The target was a DUF600 domain-containing protein from Gammaproteobacteria. Its binding site combined a set of β-strands with a neighbouring loop and short helix, and the binder was a 79-residue, mostly helical miniprotein. All structures here were computed, and every change in binding was predicted rather than measured.

Target sequence: MNIKDETLIEIAGLFLRCKKVEENPWTEFVFVFEFGEGHISNSGFLYNGEKVRPATASIEDEQLLLDNTLEQLREDIYEQCGDKFNQLLFQMENETKRFKIDFEFDDPKRWAITPSNMFEMREKLRPKFD

Starting binder: NKEYEEASKKLGIEGDILSLSPEERKEYIKVLIKAVRLLAKGKSLELLDEKDKKVVDKYFGGEEAFEMAFEANSYTPKN

Co-folded model of the target and the binder:
């Protein structure tokens, strides 16, 4: 599986343009995208030290741009590998602007944020860069 | 049950409620939809009656967790 560096940088740029990311202070953030039948969903958190804000990934006035870009990536990976990921995890830290993108191909709910797991996932998904 | 499916997807829930009794499933579905409707109108789950709050506690992690998960999730139907 090969993804061009410029594609990864483009995706990181789109996440930085999300309304919640632009309007709120953060030291790290995480977004999870889920690709299901008849829908796409996202979930996430902005971290500001010990303070945590729930957040969703949407670019003001271009509400489908991020969704469409990630769906195109999903199709491109399918063309290369014969598999489609069910979830995408995007994590970034502000200090260095380092980011990480992870793909889940098997468990469609690996990174799901639900009412019953909310506090656990808030900590589990907290970005950590070494 | 389209409204139930949308509410479940809005909250990231993939639960098999067929293991619940018919009465439990009815209560689960009713309270999930009611809670999502309140939050979608910008209201608080404090407005739920005591019985419904206990259902939220039992199945959905409590009111605070439910409200935060609602705010953390976005659901977009494909068109």
């Amino acid at each position: 599986m090969n993804i061009k560096d410029e594609t990864l940088i483009e995706i990181a740029g789109l996440f930085l343009r999300c309304k919640k990311v632009e309007e709120n202070p953060w030291t790290e953030f995480v977004f999870v995208f889920e690709f299901g039948e008849g829908h796409i969903s996202n979930s996430g958190f902005l971290y500001n030290g010990e303070k945590v804000r729930p957040a969703t990934a949407s670019i003001e006035d271009e509400q489908l741009l991020l969704d469409n870009t990630l769906e195109q990536l999903r199709e491109d990976i399918y063309e290369q590998c014969g598999d489609k990921f069910n979830q995408l995890l995007f994590q970034m830290e502000n200090e260095t602007k380092r980011f990480k993108i992870d793909f889940e191909f098997d468990d469609p709910k690996r990174w799901a944020i639900t009412p019953s797991n909310m506090f656990e996932m808030r900590e589990k998904l907290r970005p950590k860069f070494d | 049950n389209k409204e139930y499916e949308e509410a479940s997807k809005k909250l990231g829930i993939e639960g098999d409620i067929l293991s619940l009794s018919p009465e439990e499933r009815k209560e689960y579905i009713k309270v999930l939809i009611k809670a999502v409707r309140l939050l979608a109108k910008g209201k608080s789950l404090e407005l739920l009656d005591e019985k419904d709050k206990k259902v939220v506690d039992k199945y959905f992690g409590g009111e605070e967790a439910f409200e935060m998960a609602f705010e953390a999730n976005s659901y977009t139907p494909k068109n």

In the starting model, the binder's C-terminal stretch ran alongside a target strand, with Ala72, Ser74, Thr76 and Lys78 forming backbone hydrogen bonds to the target's Gly44, Asn42, Ile40 and Gly38, respectively. The binder's fifth helix lay against target Pro54, Pro115, Met118 and Phe119, while its first helix and the following loop also reached Pro115.

The first mutant, F60L, had weaker predicted binding. Binder Phe60, in a loop, had brushed target Pro115 and Ser116, whereas leucine grazed only Pro115. The aromatic ring may have filled this margin better, although such light contacts offered little evidence.

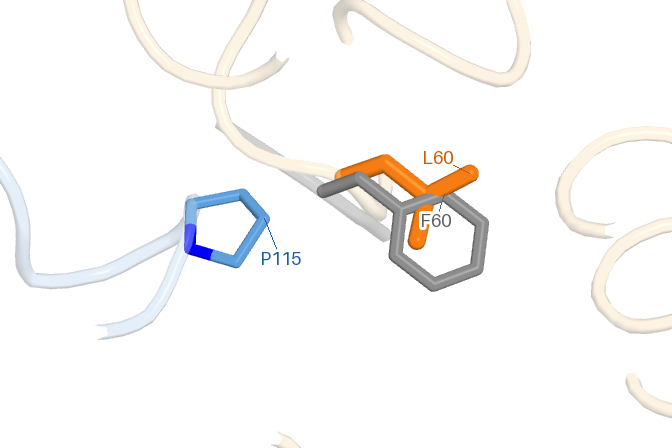
F60L beside target Pro115, with the old side chain in gray, the new one in orange and the target in blue. Here and below, any dashes link polar atoms that lie close in one sampled model; a bond that most other predictions lack is treated as absent in the text.

A72S, in the fifth helix, weakened the modelled interaction. Serine kept alanine's backbone bond to target Gly44 and its contact with Pro54, and even added a hydrogen bond to the Gly44 backbone. Elsewhere, however, binder Lys9 came away from target His39, and binder Met68 from target Phe119. Accommodating the hydroxyl may have nudged the binder out of register.

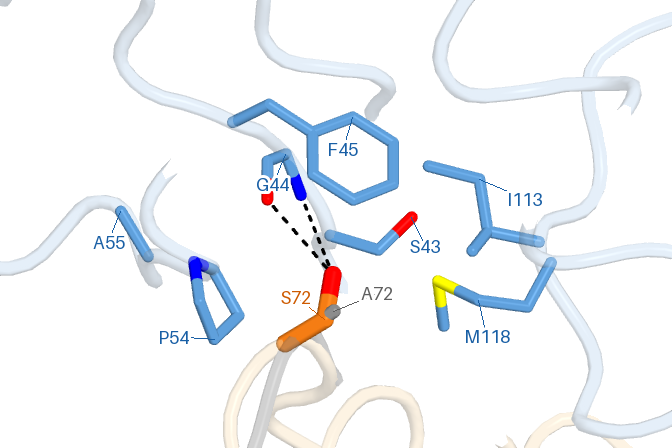
A72S among target residues including Ser43, Gly44, Phe45 and Pro54.

With P77N, predicted binding was much weaker. Pro77, in the binder's strand, had only skimmed target Gly38 and His39, yet the mutant could not be placed reliably on the target. Proline restricts its own backbone, so it may have held this end of the strand ready for pairing.

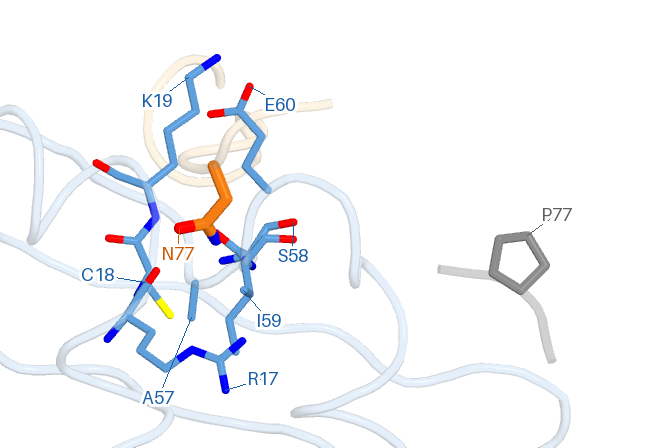
P77N laid onto the parent's pose, with target Arg17 to Lys19 and Ala57 to Glu60.

V56F also made the modelled interaction far weaker. Val56, in the binder's fourth helix, had no persistent target contact, and the mutant had no dependable bound arrangement. The contacts did not explain this; the larger ring may have disturbed the binder's own packing.

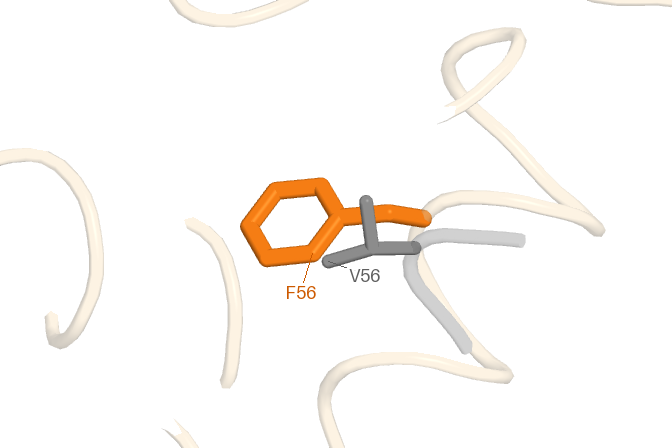
V56F laid onto the parent's pose, with no target residue near enough to draw.

F60Y left predicted binding essentially unchanged and was not kept. Like phenylalanine, tyrosine lightly touched target Pro115 and Ser116. Taken with the leucine result, this suggested that the position preferred an aromatic ring and was indifferent to an added hydroxyl.

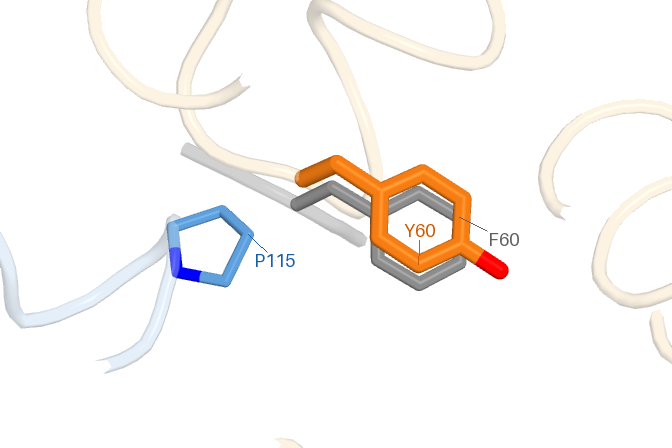
F60Y beside target Pro115.

The modelled interaction weakened sharply with L11F. Leu11, in the binder's first helix, had rested on target Pro115, but with phenylalanine no convincing complex emerged. Both side chains are hydrophobic, so size or shape was the likelier problem.

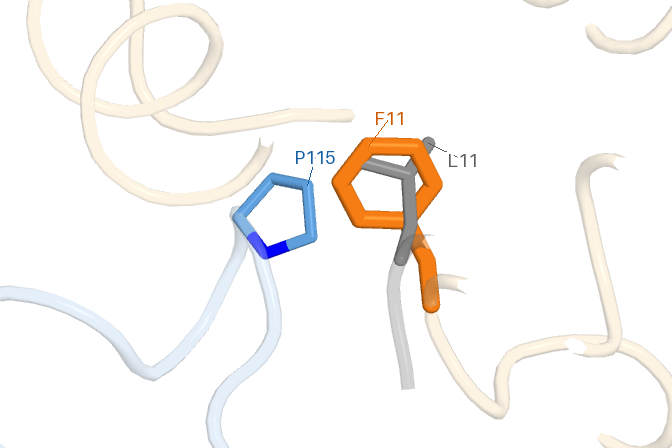
L11F beside target Pro115.

A69G gave much weaker predicted binding. Binder Ala69 had pressed against target Pro115 from the fifth helix, and without its methyl group the binder's placement became uncertain. Glycine both removes nonpolar surface and tends to destabilize helices, and either could have contributed.

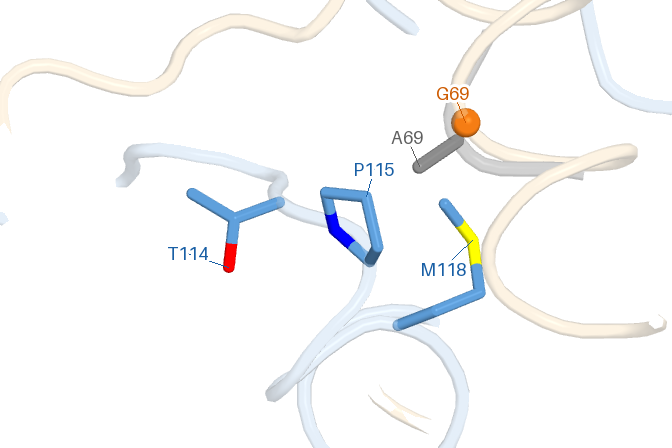
A69G with target Thr114, Pro115 and Met118.

Y75K, in the binder's strand, greatly weakened the modelled interaction. Tyrosine had lain against target His39, whereas the lysine mutant found no reliable position. A flexible, charged chain was probably a poor substitute for a flat ring against the histidine.

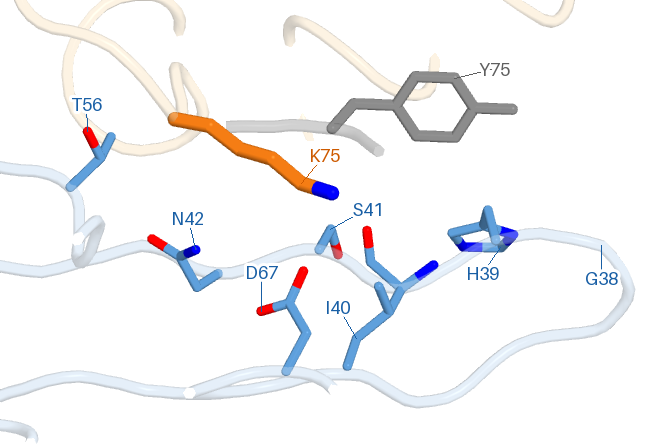
Y75K laid onto the parent's pose, with target Gly38 to Asn42, Thr56 and Asp67.

F70Y strengthened predicted binding, and this mutant became the parent sequence. Neither phenylalanine nor tyrosine at this fifth-helix position touched the target consistently, so the contacts left the gain unexplained. An effect within the binder itself was one possibility.

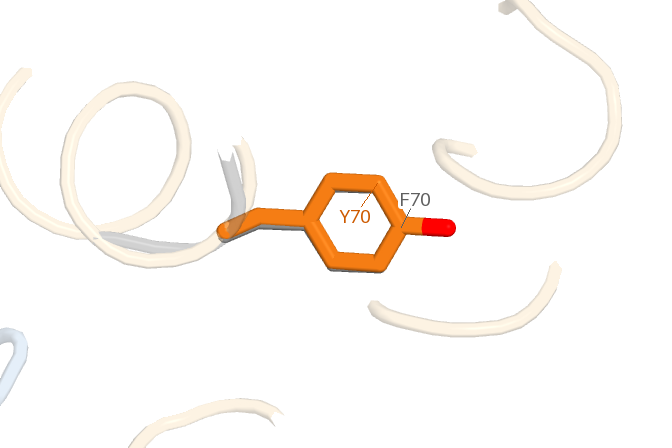
F70Y, with no target residue near enough to draw.

On that background, K78L made the modelled interaction stronger and was carried forward. In the binder's terminal loop, leucine kept lysine's backbone bond to target Gly38 and its packing against Gly38, His39 and Ile40, while giving up a salt bridge to target Glu71. Nonpolar coverage here was apparently worth more than the charge pair. Farther away, binder Ile13 shifted from target Pro115 to Thr114, binder Ala69 gained target Met118, and binder Glu14 lost target Lys109, so the benefit need not have been purely local.

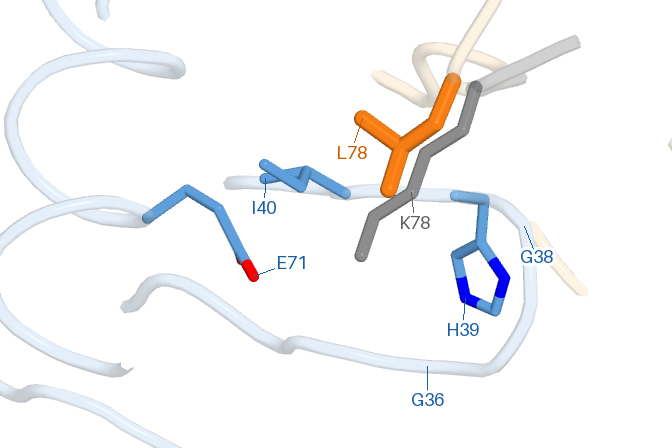
K78L with target Gly36, Gly38, His39, Ile40 and Glu71.

A40S made no appreciable difference to predicted binding, and the parent sequence stayed as it was. The position lay in the binder's third helix, where neither alanine nor serine made lasting contact with the target.

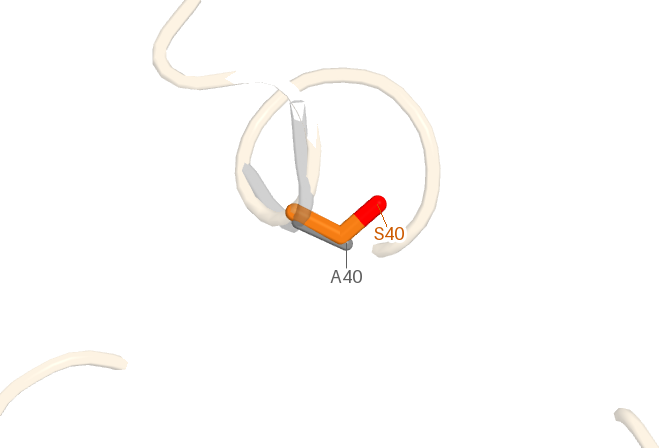
A40S, with no target residue near enough to draw.

Predicted binding became far weaker with L78S. Where leucine had covered target Gly38, His39 and Ile40, serine yielded no trustworthy bound structure. Its short polar side chain presumably could not supply the packing offered by leucine, or even by the hydrocarbon stem of lysine.

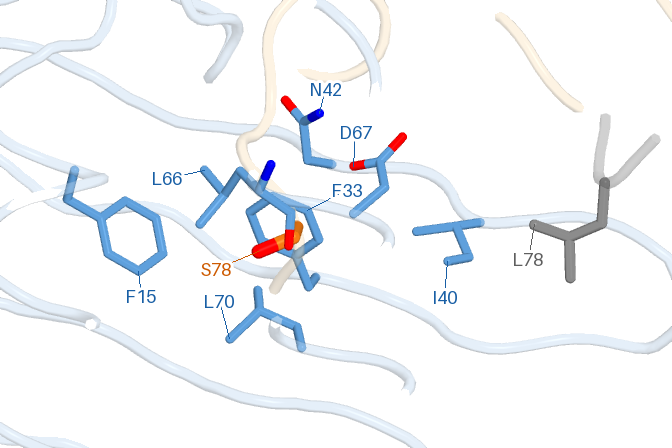
L78S laid onto the parent's pose, with target residues including Phe33, Ile40, Leu66 and Leu70.

L78V weakened the modelled interaction, though less severely. Valine retained the backbone bond to target Gly38 and touched the same residues as leucine, so no lost contact accounted for the result. Its shorter, β-branched side chain may simply have fitted them less closely.

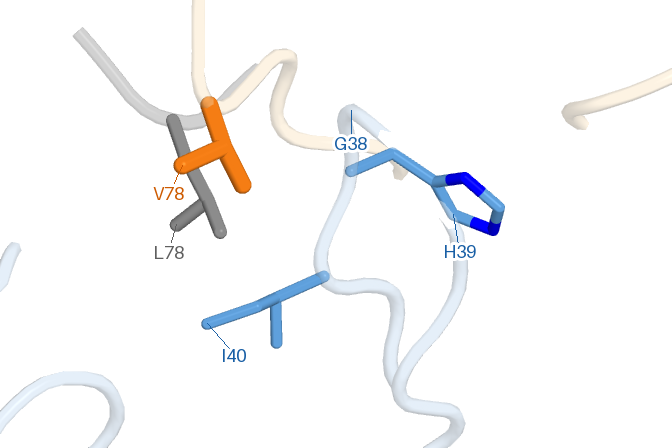
L78V with target Gly38, His39 and Ile40.

G12N gave stronger predicted binding and joined F70Y and K78L in the parent sequence. Gly12, in the loop after the binder's first helix, had been in only glancing contact with target Lys109 and Thr114. Asparagine settled against target Ala112 and hydrogen-bonded to the backbone of Ile113. An amide is well suited to exposed backbone groups, and it plausibly fastened the two loops together.

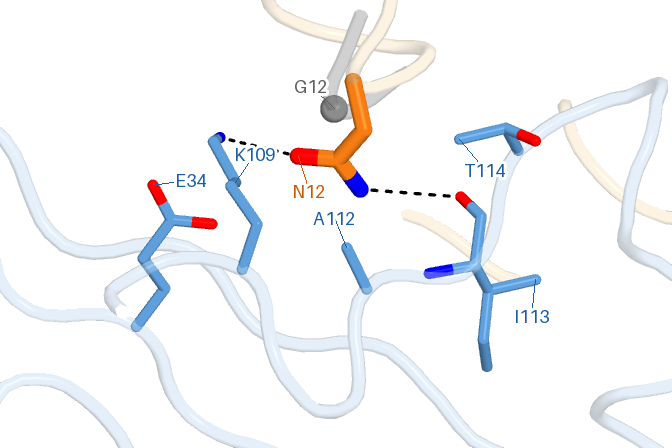
G12N with target Glu34, Lys109, Ala112, Ile113 and Thr114.

With L11I, the modelled interaction was much weaker. Isoleucine still met target Pro115, but binder Asn12, Ile13 and Ala69 lost their packing against target Ala112, Thr114 and Met118, respectively. New hydrogen bonds, from binder Asn12 to target Glu34 and binder Thr76 to target Asp67, evidently did not compensate. Together with L11F, this suggested that leucine's particular shape let the surrounding residues seat properly.

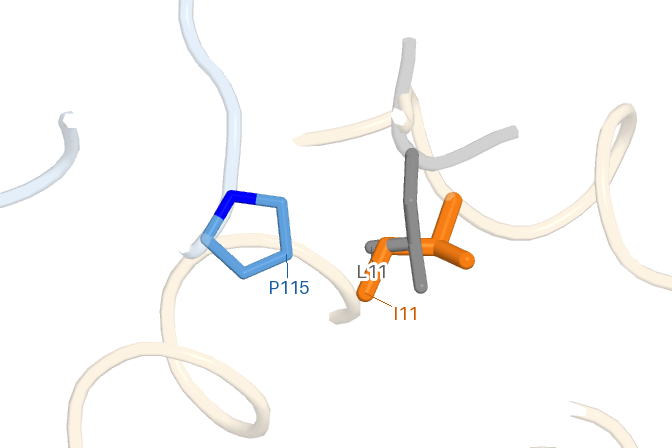
L11I beside target Pro115.

L78K, which restored the original lysine, weakened predicted binding. This time lysine only grazed target Gly38 and His39, with neither leucine's backbone bond nor the earlier salt bridge. Binder Ile13 moved back from target Thr114 to Pro115 and binder Glu14 regained target Lys109, while binder Asn12 and Ala65 lost target Ala112 and Met118, respectively. This partial reversal of the K78L changes supported the idea that position 78 influenced how the whole binder sat.

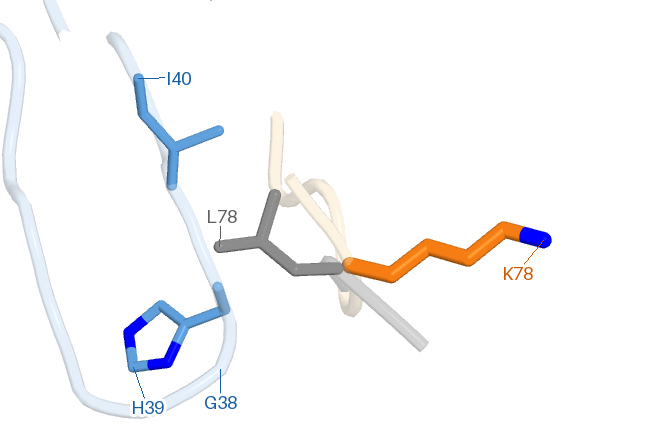
L78K with target Gly38, His39 and Ile40.

The best design overall was G12N/F70Y/K78L, with a confidently modelled interface and far stronger predicted binding than the starting binder.

Final binder: NKEYEEASKKLNIEGDILSLSPEERKEYIKVLIKAVRLLAKGKSLELLDEKDKKVVDKYFGGEEAFEMAYEANSYTPLN

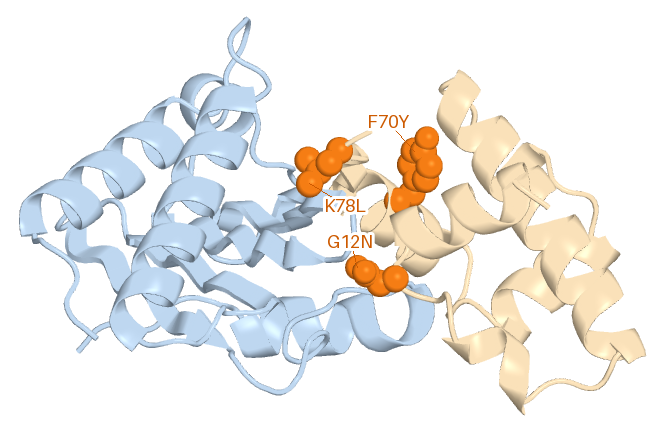
The final complex, with the target in pale blue, the binder in pale orange and the G12N/F70Y/K78L side chains as orange spheres.

The predictions favored a binder that paired its backbone with the target from Gly38 to Gly44 and fitted closely around target Pro115. Along the paired stretch, they preferred a small alanine at binder position 72, tyrosine at 75 against target His39, proline at 77, and leucine at 78 over lysine, valine or serine. Around Pro115, they favored leucine at binder position 11, alanine at 69 and an aromatic ring at 60, with asparagine at 12 reaching the backbone of target Ile113. Away from direct contact, tyrosine was preferred to phenylalanine at 70, and valine to phenylalanine at 56. The largest predicted losses marked what to avoid: reshaping Leu11, adding bulk at 56, trimming Ala69 to glycine, or putting lysine at 75, asparagine at 77 or serine at 78.